Interviewer: The target is a BadM/Rrf2 family transcriptional regulator from Bacteroidota: MFSKTCEYAIRATIYIASESSAGKRCGIRDIARKIESPEPFTAKILQRLVKADIIKSIKGNGGGFEIEKVQLKHIKLDQLVKAIDGNDLFDRCSLGLHDCSDKQPCPFHHKYKPLRENLKKTLKETSLLDLISEFNTGETFLKL

The starting antibody Fv is: VH: QVQLQESGPGLVKPSQTLSLTCSFSGFSFSDRDLDYGWIRQPSGKGLEWLAYINSDDNKTYNPSLKSRLTISKDTSKNQVSLKITSVTAADTAVYFCARKYFESLDYWGQGTLVTVSS VL: DIQMTQSTSSLSASVGDRVTITCRASQRIWFMFAWYQQKPGKAVKLLIYYEDDLQSGVPSRFSGSGSGTDYTLTISSLQQEDFATYFCQQEKLGRSTFGQGTKLEIK

This is the structural model for those sequences.
């Protein structure tokens, strides 16, 4: 479903959001360790998230990455997925056919379309605050 | 000491199924961060990606060949396999297996030549 | 799909030369860009990953630059062992495409 890059971007964002809700900033080493990702891969993900205005980078001593607490309820998962994978997840055919549409449907199009629309809705409605509420209680996990 | 070794039939007749196997050693094959794939190179031409298989057994195929390709993984044998059905002379190539680590193909095999000829 | 174009198919240079090899993507791509070296009868070797990160064990005379659509592999002082074919590669959503290759021949 999600690309590997997007999966790790979501995991990194949840961790940063959780720490930001407690007033803490995250360094790249701690983020990479928490999500079990190499620092070079993590660095590229974080750069993209900063460019997309999902996280902020604070330079200098005591710096790191954070999300403003006011933004936790406003940033939705669809924004994160679009920042990493663009619209391809939402628009691609379930059978891999390019440009599958109501005008040029693949054999599965009419059955798959409602599922894709439900996914888009869930991503648009799920905020970072929603995700970290269960993570902060220990009911969900970023690694096993 | 990561090692990848392709094994293939050498010669295949047109319309038959080409079967390839890659054996891996020198690392933990079950590592969740490792994906495996097949790439081919026709004589005097560039590299063409064929398929990937990830740690969760999710498969991705080159769309131009998808109907003819099957990739599979046997974790107990540290092997990845590729089948190509209904081969033609256009499938004559050197076939490489490769390991993918966080989206970089960091280790490749030496390649095995497969010739499709009557 | 994204096409990767290496406009130069063959390039001749002398030992000690600074050599550049170019690659252009048909649309803007992200950091999932790599350079590979291929020698006859040998496994393909990763040189540069994530646009400009040097793979472990690769000599420092190799470097990558560029982003988006235009990428360059540079060999700062060509050595005799560097004659090979060089390929660029991108990945998006689990699909890879490669450039056609640039064969570097040493005079």
């Amino acid at each position: 479903m999600f690309s590997k890059t997007c999966e790790y971007a979501i995991r990194a964002t949840i961790y940063i959001a959780s720490e930001s809700s407690a007033g803490k900033r995250c360094g790249i080493r701690d983020i990479a360790r928490k999500i079990e990702s190499p620092e070079p891969f993590t660095a590229k993900i974080l750069q993209r998230l900063v460019k997309a205005d999902i996280i902020k980078s604070i330079k200098g001593n005591g710096g790191g990455f954070e999300i403003e607490k006011v933004q936790l309820k406003h940033i939705k998962l669809d924004q994160l997925v679009k920042a990493i994978d663009g619209n391809d997840l939402f628009d691609r055919c379930s059978l891999g056919l390019h440009d599958c549409s109501d005008k040029q449907p693949c054999p599965f199009h009419h059955k798959y379309k409602p599922l894709r629309e439900n996914l888009k809705k869930t991503l648009k409605e799920t905020s970072l605050l929603d995700l970290i509420s269960e993570f902060n209680t220990g009911e969900t996990f970023l690694k096993l | 000491q990561v090692q990848l070794q392709e094994s293939g039939p050498g010669l295949v007749k047109p319309s038959q199924t080409l079967s390839l196997t890659c054996s891996f050693s020198g690392f933990s094959f079950s590592d969740r961060d490792l994906d495996y794939g097949w790439i081919r190179q026709p004589s005097g031409k560039g590299l063409e990606w064929l398929a990937y298989i990830n740690s969760d057994d999710n498969k991705t195929y080159n769309p131009s060949l998808k109907s003819r390709l099957t990739i599979s993984k046997d974790t107990s044998k540290n092997q990845v396999s590729l089948k190509i059905t209904s081969v033609t002379a256009a499938d004559t190539a050197v076939y490489f297996c490769a390991r993918k680590y966080f989206e970089s193909l960091d280790y490749w095999g030496q390649g095995t030549l497969v010739t499709v000829s009557s | 799909d994204i096409q990767m174009t290496q406009s130069t198919s063959s390039l001749s240079a002398s030992v000690g030369d600074r050599v550049t090899i170019t690659c252009r993507a048909s649309q803007r791509i992200w950091f999932m860009f790599a350079w590979y070296q291929q020698k006859p009868g040998k496994a393909v070797k990763l040189l540069i990953y994530y646009e400009d990160d040097l793979q472990s064990g690769v000599p420092s005379r190799f470097s990558g630059s560029g982003s988006g659509t235009d990428y360059t592999l540079t060999i700062s002082s060509l050595q005799q062992e560097d004659f090979a074919t060089y390929f660029c590669q991108q990945e998006k959503l689990g699909r890879s495409t490669f450039g056609q290759g640039t064969k570097l021949e040493i005079k």

How does it sit?

Designer: Heavy-chain Phe102 and light-chain Phe31, Met32 and Tyr50 gather around target Phe41. Heavy-chain Asp35 and light-chain Asp52 form salt bridges with target Lys4 and Lys44, respectively. Numbering is sequential along each chain. All structures and binding effects here come from computation, not measurement.

Interviewer: What does heavy-chain Asp33Thr + light-chain Phe31Tyr do?

Designer: Asp33 hydrogen-bonds to target Lys4 and Tyr8, while Phe31 rests against target Phe41 and Lys44. Predicted binding is weaker. No reliable pose emerges, but losing charge near a lysine or burying a hydroxyl could be costly.

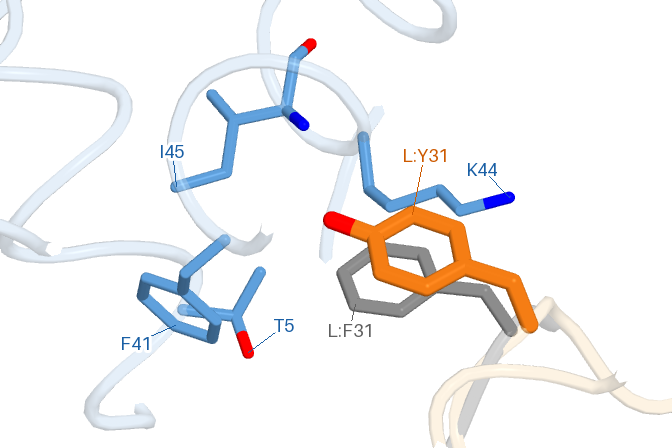
Light-chain Phe31Tyr is overlaid on the earlier pose, old side chain gray and new orange, with target Thr5, Phe41, Lys44 and Ile45 blue. Only one of the repeated predictions is pictured each time, with dashes for its possible hydrogen bonds; the text goes by what most predictions agree on, which may be fewer bonds.

Interviewer: And heavy-chain Tyr101Phe + light-chain Tyr50Asn?

Designer: Tyr101 touches target Pro38, and Tyr50 covers target Pro40 and Phe41. The predicted effect is strongly negative. The new contacts are uncertain, though asparagine probably cannot replace a ring on that nonpolar patch.

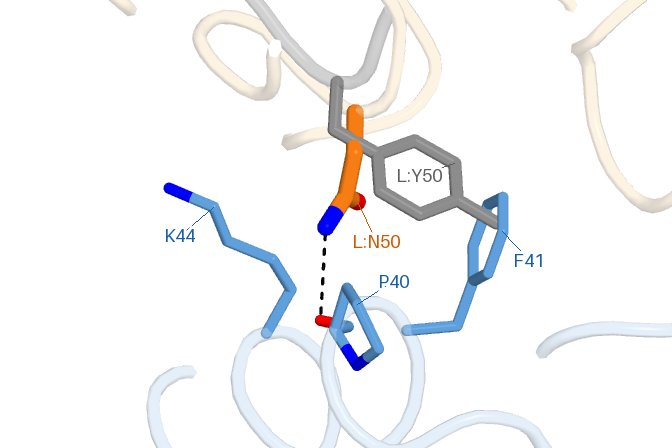
Light-chain Tyr50Asn appears with target Pro40, Phe41 and Lys44.

Interviewer: What about heavy-chain Glu103Gln + light-chain Asp52Arg?

Designer: Glu103 lies against target Lys4, and Asp52 pairs with target Lys44. This candidate is expected to reduce affinity greatly. Its placement is unresolved, but removing two acids and adding arginine near lysines likely spoils the charge match.

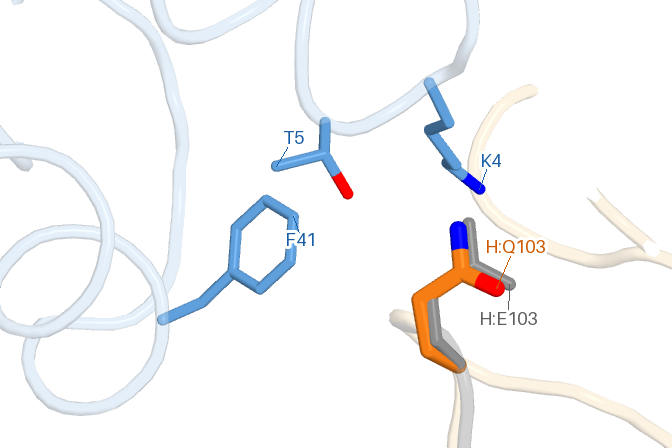
Heavy-chain Glu103Gln is shown with target Lys4, Thr5 and Phe41.

Interviewer: How does heavy-chain Tyr101His + light-chain Phe31Tyr fare?

Designer: Tyr101 meets target Pro38, and Phe31 meets target Phe41 and Lys44. Predicted binding is much weaker, with no dependable pose. Both rings become more polar, which may suit this surface poorly.

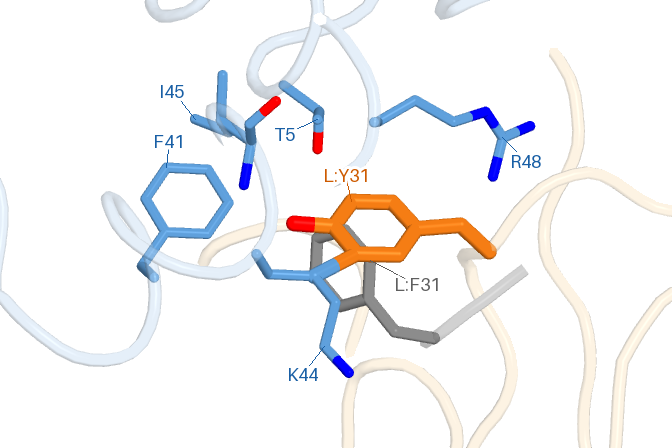
Light-chain Phe31Tyr appears with target Phe41, Lys44, Ile45 and Arg48.

Interviewer: And heavy-chain Tyr101Phe + Phe102Asp?

Designer: Both original rings touch target Pro38, and Phe102 also reaches target Tyr8, Ser37 and Phe41. The pair is predicted to be highly deleterious. The geometry is uncertain, but placing a charge in that largely nonpolar site is a plausible cause.

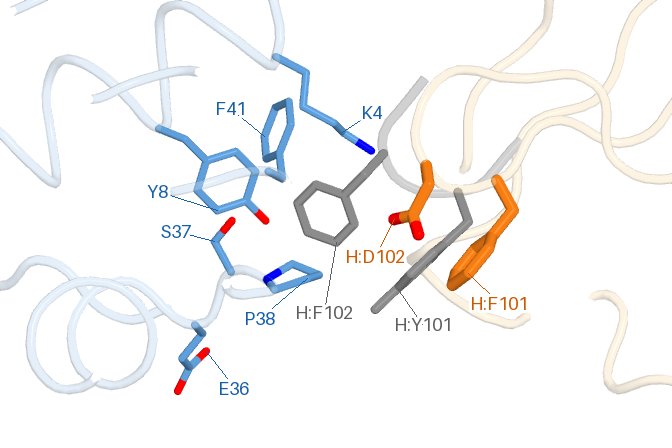
Heavy-chain Tyr101Phe + Phe102Asp is drawn with target Tyr8, Ser37, Pro38 and Phe41.

Interviewer: What happens with heavy-chain Asp35Glu + light-chain Arg95Gln?

Designer: Asp35 pairs with target Lys4, while Arg95 grazes target Gly96. The change is predicted to be roughly neutral, so the start remains the running best. Glu35 loses the salt bridge and Gln95 has no stable contact. The heavy chain also loses a hydrogen bond to target Tyr8 and packing against Ser37, perhaps offset by light-chain Phe31 reaching target Thr5.

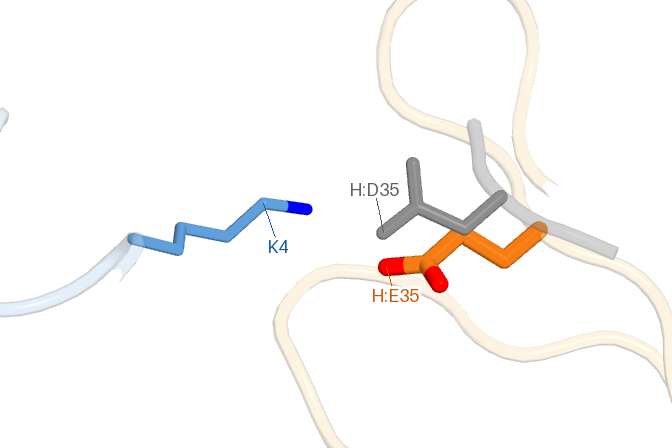
Heavy-chain Asp35Glu is shown with target Lys4.

Interviewer: And heavy-chain Glu103Trp + light-chain Glu51Tyr?

Designer: Glu103 contacts target Lys4, and Glu51 brushes target Lys44. The predicted effect is sharply negative. No pose is trustworthy, but bulky rings replacing acids could both crowd the lysines and weaken their attraction.

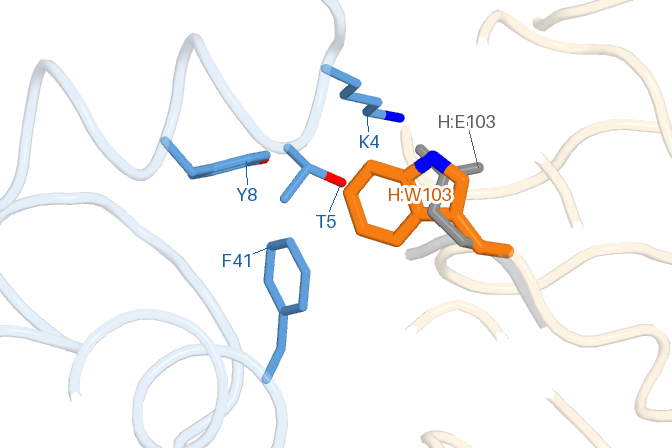
Heavy-chain Glu103Trp appears with target Lys4, Thr5, Tyr8 and Phe41.

Interviewer: What about heavy-chain Asp31Thr + light-chain Asp53Tyr?

Designer: Asp31 has no lasting target contact, and Asp53 only grazes target Pro40. This candidate is expected to enhance affinity greatly and becomes the running best. Tyr53 lies against target Pro40 and Lys44, and light-chain Tyr49 joins it on Pro40. Heavy-chain Arg32 gains a salt bridge to target Glu36, although it also nears the target's positive Arg11. Aromatic rings suit proline's nonpolar face, which likely helps. Thr31 still lacks a steady contact but could contribute indirectly.

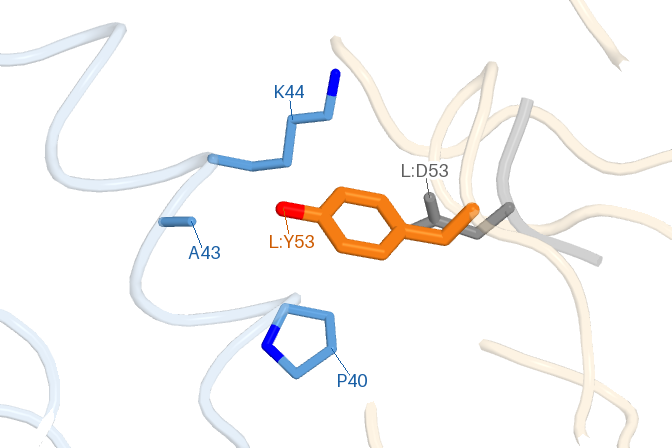
Light-chain Asp53Tyr is drawn with target Pro40, Ala43 and Lys44.

Interviewer: On that background, what does heavy-chain Tyr101Met + light-chain Phe31Trp do?

Designer: Tyr101 touches target Pro38, and Phe31 now covers target Thr5, Phe41 and Lys44. Predicted binding is weaker. Trp31 adds target Ile45, but Met101 loses Pro38 and the salt bridge to target Glu36 disappears. Packing around target Lys4 and Phe41 also shifts, and the losses seem to outweigh the larger ring's reach.

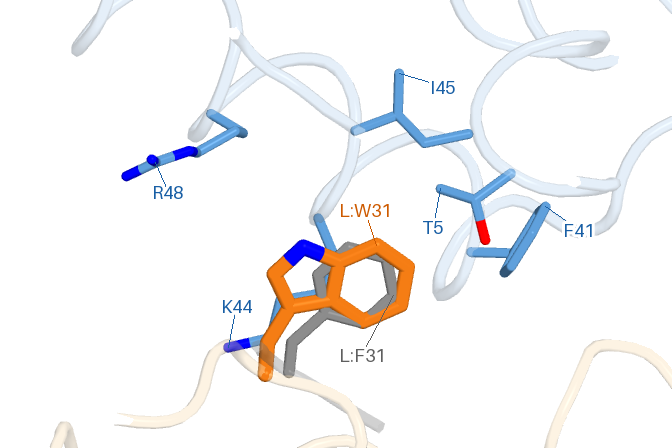
Light-chain Phe31Trp appears with target Thr5, Phe41, Lys44 and Ile45.

Interviewer: And light-chain Met32Leu + Leu93Asn?

Designer: Met32 sits against target Thr5 and Phe41, and Leu93 against target Asp88. The predicted effect is positive, and both substitutions carry forward. Leu32 only skims the same partners, while Asn93 lightly touches target Asp88 and Arg92. These contacts do not explain the gain, though an amide may suit charged neighbors better than leucine does.

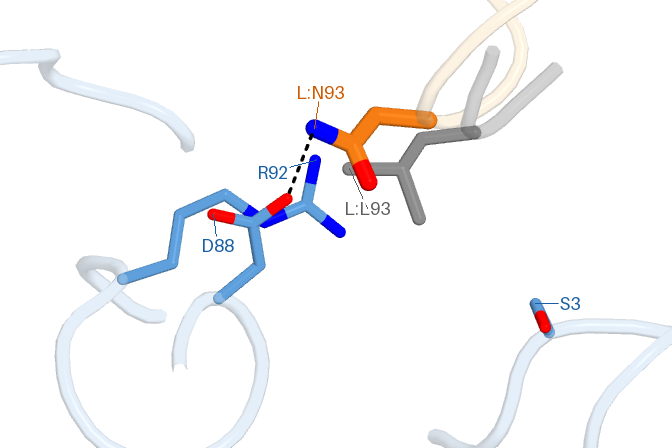
Light-chain Leu93Asn is shown with target Ser3, Asp88 and Arg92.

Interviewer: How about heavy-chain Asp33Met + light-chain Tyr50Asp?

Designer: Asp33 hydrogen-bonds to target Tyr8 and Lys4, and now forms a salt bridge with the latter. Tyr50 covers target Pro40, Phe41 and Lys44, with a backbone hydrogen bond to Lys44. Predicted binding is far weaker, and the pose is unresolved. Each position probably gets unsuitable chemistry: nonpolar at a polar site, charged at a packing site.

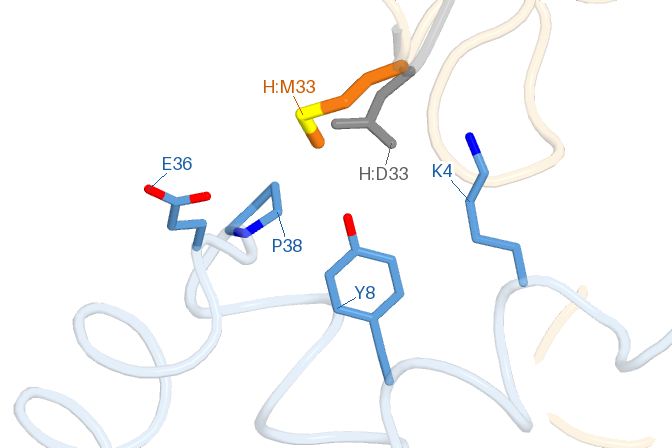
Heavy-chain Asp33Met is overlaid on the earlier pose with target Lys4, Tyr8, Glu36 and Pro38.

Interviewer: And light-chain Tyr53Arg + Asn93Trp?

Designer: Tyr53 rests on target Pro40 and Lys44, while Asn93 brushes target Asp88 and Arg92. The pair is predicted to be strongly deleterious. Trp93 spreads across target Ser3, Asp85, Asp88, Leu89 and Arg92, hydrogen-bonding to Asp88. Arg53 keeps Pro40 but loses Lys44. Trading a ring for a positive charge near lysine may cost more than the added contacts repay, or tryptophan may itself fit poorly.

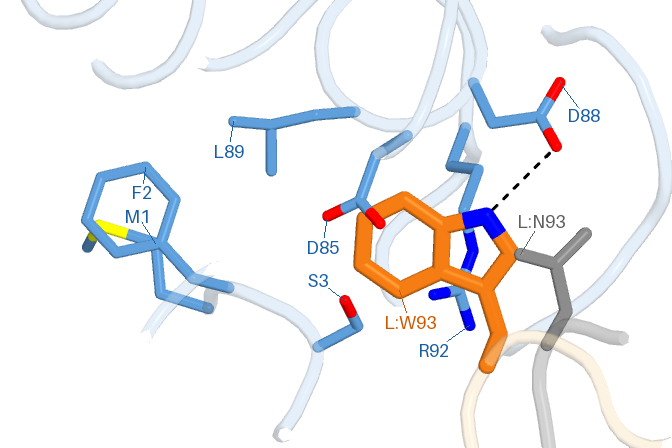
Light-chain Asn93Trp appears with target Ser3, Asp85, Asp88, Leu89 and Arg92.

Interviewer: What does heavy-chain Glu103Phe + light-chain Trp30Asp do?

Designer: Glu103 contacts target Lys4, and Trp30 leans on target Arg48 and Ile84. Predicted binding is about unchanged, so neither is kept. Phe103 touches target Lys4 and Phe41, while Asp30 exchanges packing for a salt bridge with Arg48. Gains and losses may cancel.

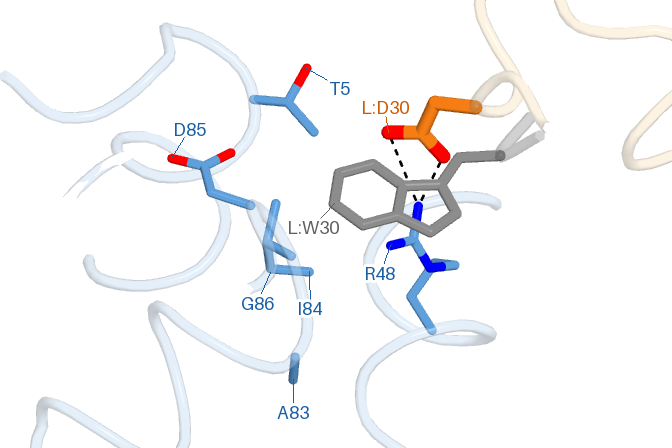
Light-chain Trp30Asp is drawn with target Thr5, Arg48 and Ile84.

Interviewer: And heavy-chain Tyr36Ile + light-chain Trp30Gly?

Designer: Tyr36 has no stable target contact, and Trp30 still meets target Arg48 and Ile84. This candidate is predicted to be beneficial and becomes the running best. Ile36 stays uninvolved in direct contacts, and Gly30 scarcely reaches Arg48. However, light-chain Phe31 now packs against Arg48, and heavy-chain Arg32 and Asp33 settle against target Glu36 and Tyr8, while heavy-chain Glu103 eases off target Lys4. Removing bulk may let neighbors seat better, though neither substitution is isolated.

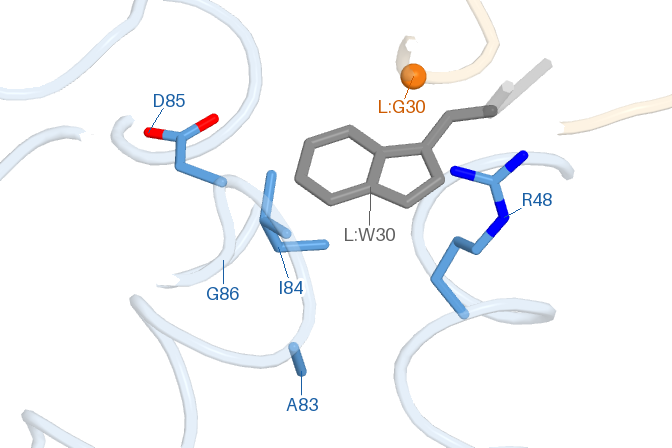
Light-chain Trp30Gly is shown with target Arg48, Ile84 and Asp85.

Interviewer: What about heavy-chain Glu103Gln + light-chain Phe31Ser?

Designer: Glu103 grazes target Lys4, whereas Phe31 spans target Thr5, Phe41, Lys44, Ile45 and Arg48. The pair is expected to reduce affinity greatly. Ser31 retains only Lys44, and Gln103 brushes Lys4 and Phe41. Light-chain Glu51 loses its salt bridge to target Arg48, although light-chain Asn93 gains a hydrogen bond to target Arg92. The missing ring is the likeliest cause.

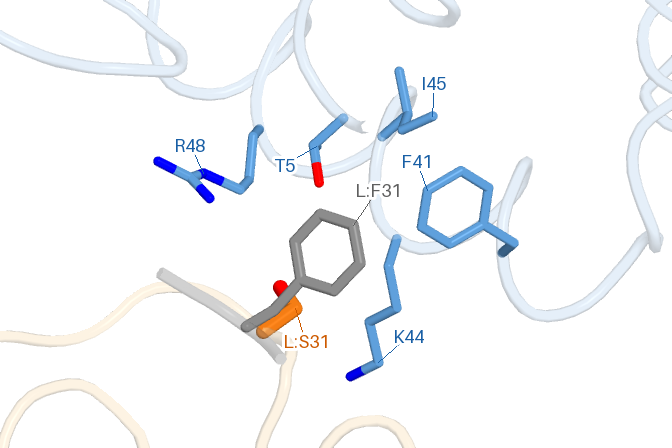
Light-chain Phe31Ser appears with target Thr5, Phe41, Lys44, Ile45 and Arg48.

Interviewer: And heavy-chain Tyr101Asp + light-chain Leu32Tyr?

Designer: Tyr101 lightly touches target Pro38, and Leu32 skims target Thr5 and Phe41. The predicted effect is strongly negative. Without a reliable pose, charge beside the proline and crowding by tyrosine remain only possible explanations.

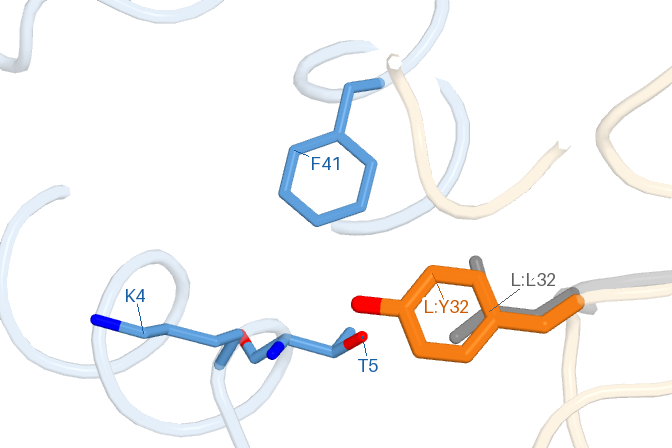
Light-chain Leu32Tyr is overlaid on the earlier pose with target Lys4, Thr5 and Phe41.

Interviewer: How does heavy-chain Arg32Ile + light-chain Phe31Leu fare?

Designer: Arg32 pairs with target Glu36, touches target Leu144 and lies near target Arg11. Phe31 covers target Thr5, Phe41, Lys44, Ile45 and Arg48. Predicted binding is much weaker. Ile32 merely grazes target Tyr8 and Glu36, and Leu31 misses Ile45 and Arg48. Both the lost salt bridge and the shorter reach could contribute.

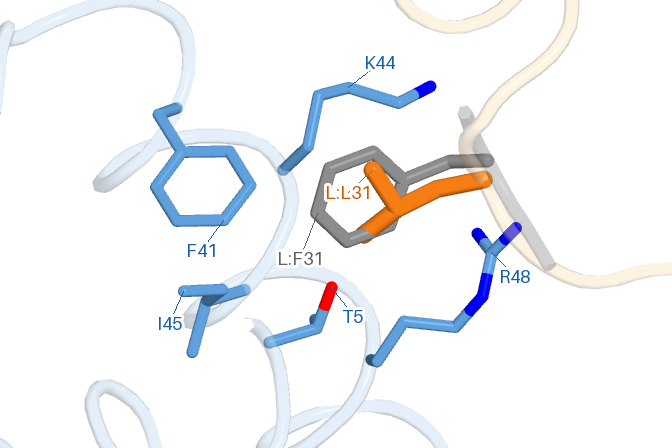
Light-chain Phe31Leu is drawn with target Thr5, Phe41, Lys44, Ile45 and Arg48.

Interviewer: Which design is best overall?

Designer: It carries heavy-chain Asp31Thr + Tyr36Ile and light-chain Trp30Gly + Met32Leu + Asp53Tyr + Leu93Asn. Its predicted binding is far stronger than the start's, with a confidently modelled interface.

Its sequence is: VH: QVQLQESGPGLVKPSQTLSLTCSFSGFSFSTRDLDIGWIRQPSGKGLEWLAYINSDDNKTYNPSLKSRLTISKDTSKNQVSLKITSVTAADTAVYFCARKYFESLDYWGQGTLVTVSS VL: DIQMTQSTSSLSASVGDRVTITCRASQRIGFLFAWYQQKPGKAVKLLIYYEDYLQSGVPSRFSGSGSGTDYTLTISSLQQEDFATYFCQQEKNGRSTFGQGTKLEIK

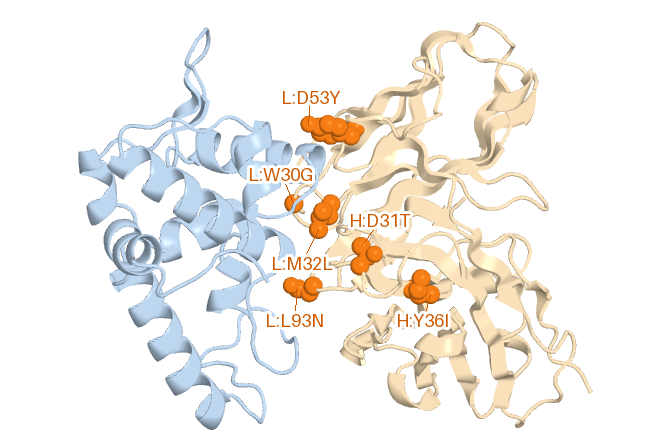
The final complex shows the target pale blue, the binder pale orange and the substituted side chains as orange spheres.

Interviewer: What does this target want from a binder?

Designer: The predictions favor aromatic cover of the target helix running through Pro40, Phe41 and Arg48. That means phenylalanine at light-chain 31 and heavy-chain 102, and tyrosines at light-chain 49, 50 and 53. Around them, they favor complementary charges: heavy-chain Asp33 for target Lys4, heavy-chain Arg32 for target Glu36, light-chain Glu51 and Asp52 for the target's Lys44 and Arg48 patch, and light-chain Lys92 for target Asp88.

Because substitutions come in pairs, individual preferences are inferences. Still, the predictions disfavor swapping central rings for small polar residues, replacing heavy-chain Tyr101, or putting arginine near target Lys44. At light-chain 30 and 93, they favor designs with glycine and asparagine, even though tryptophan touches more of the target.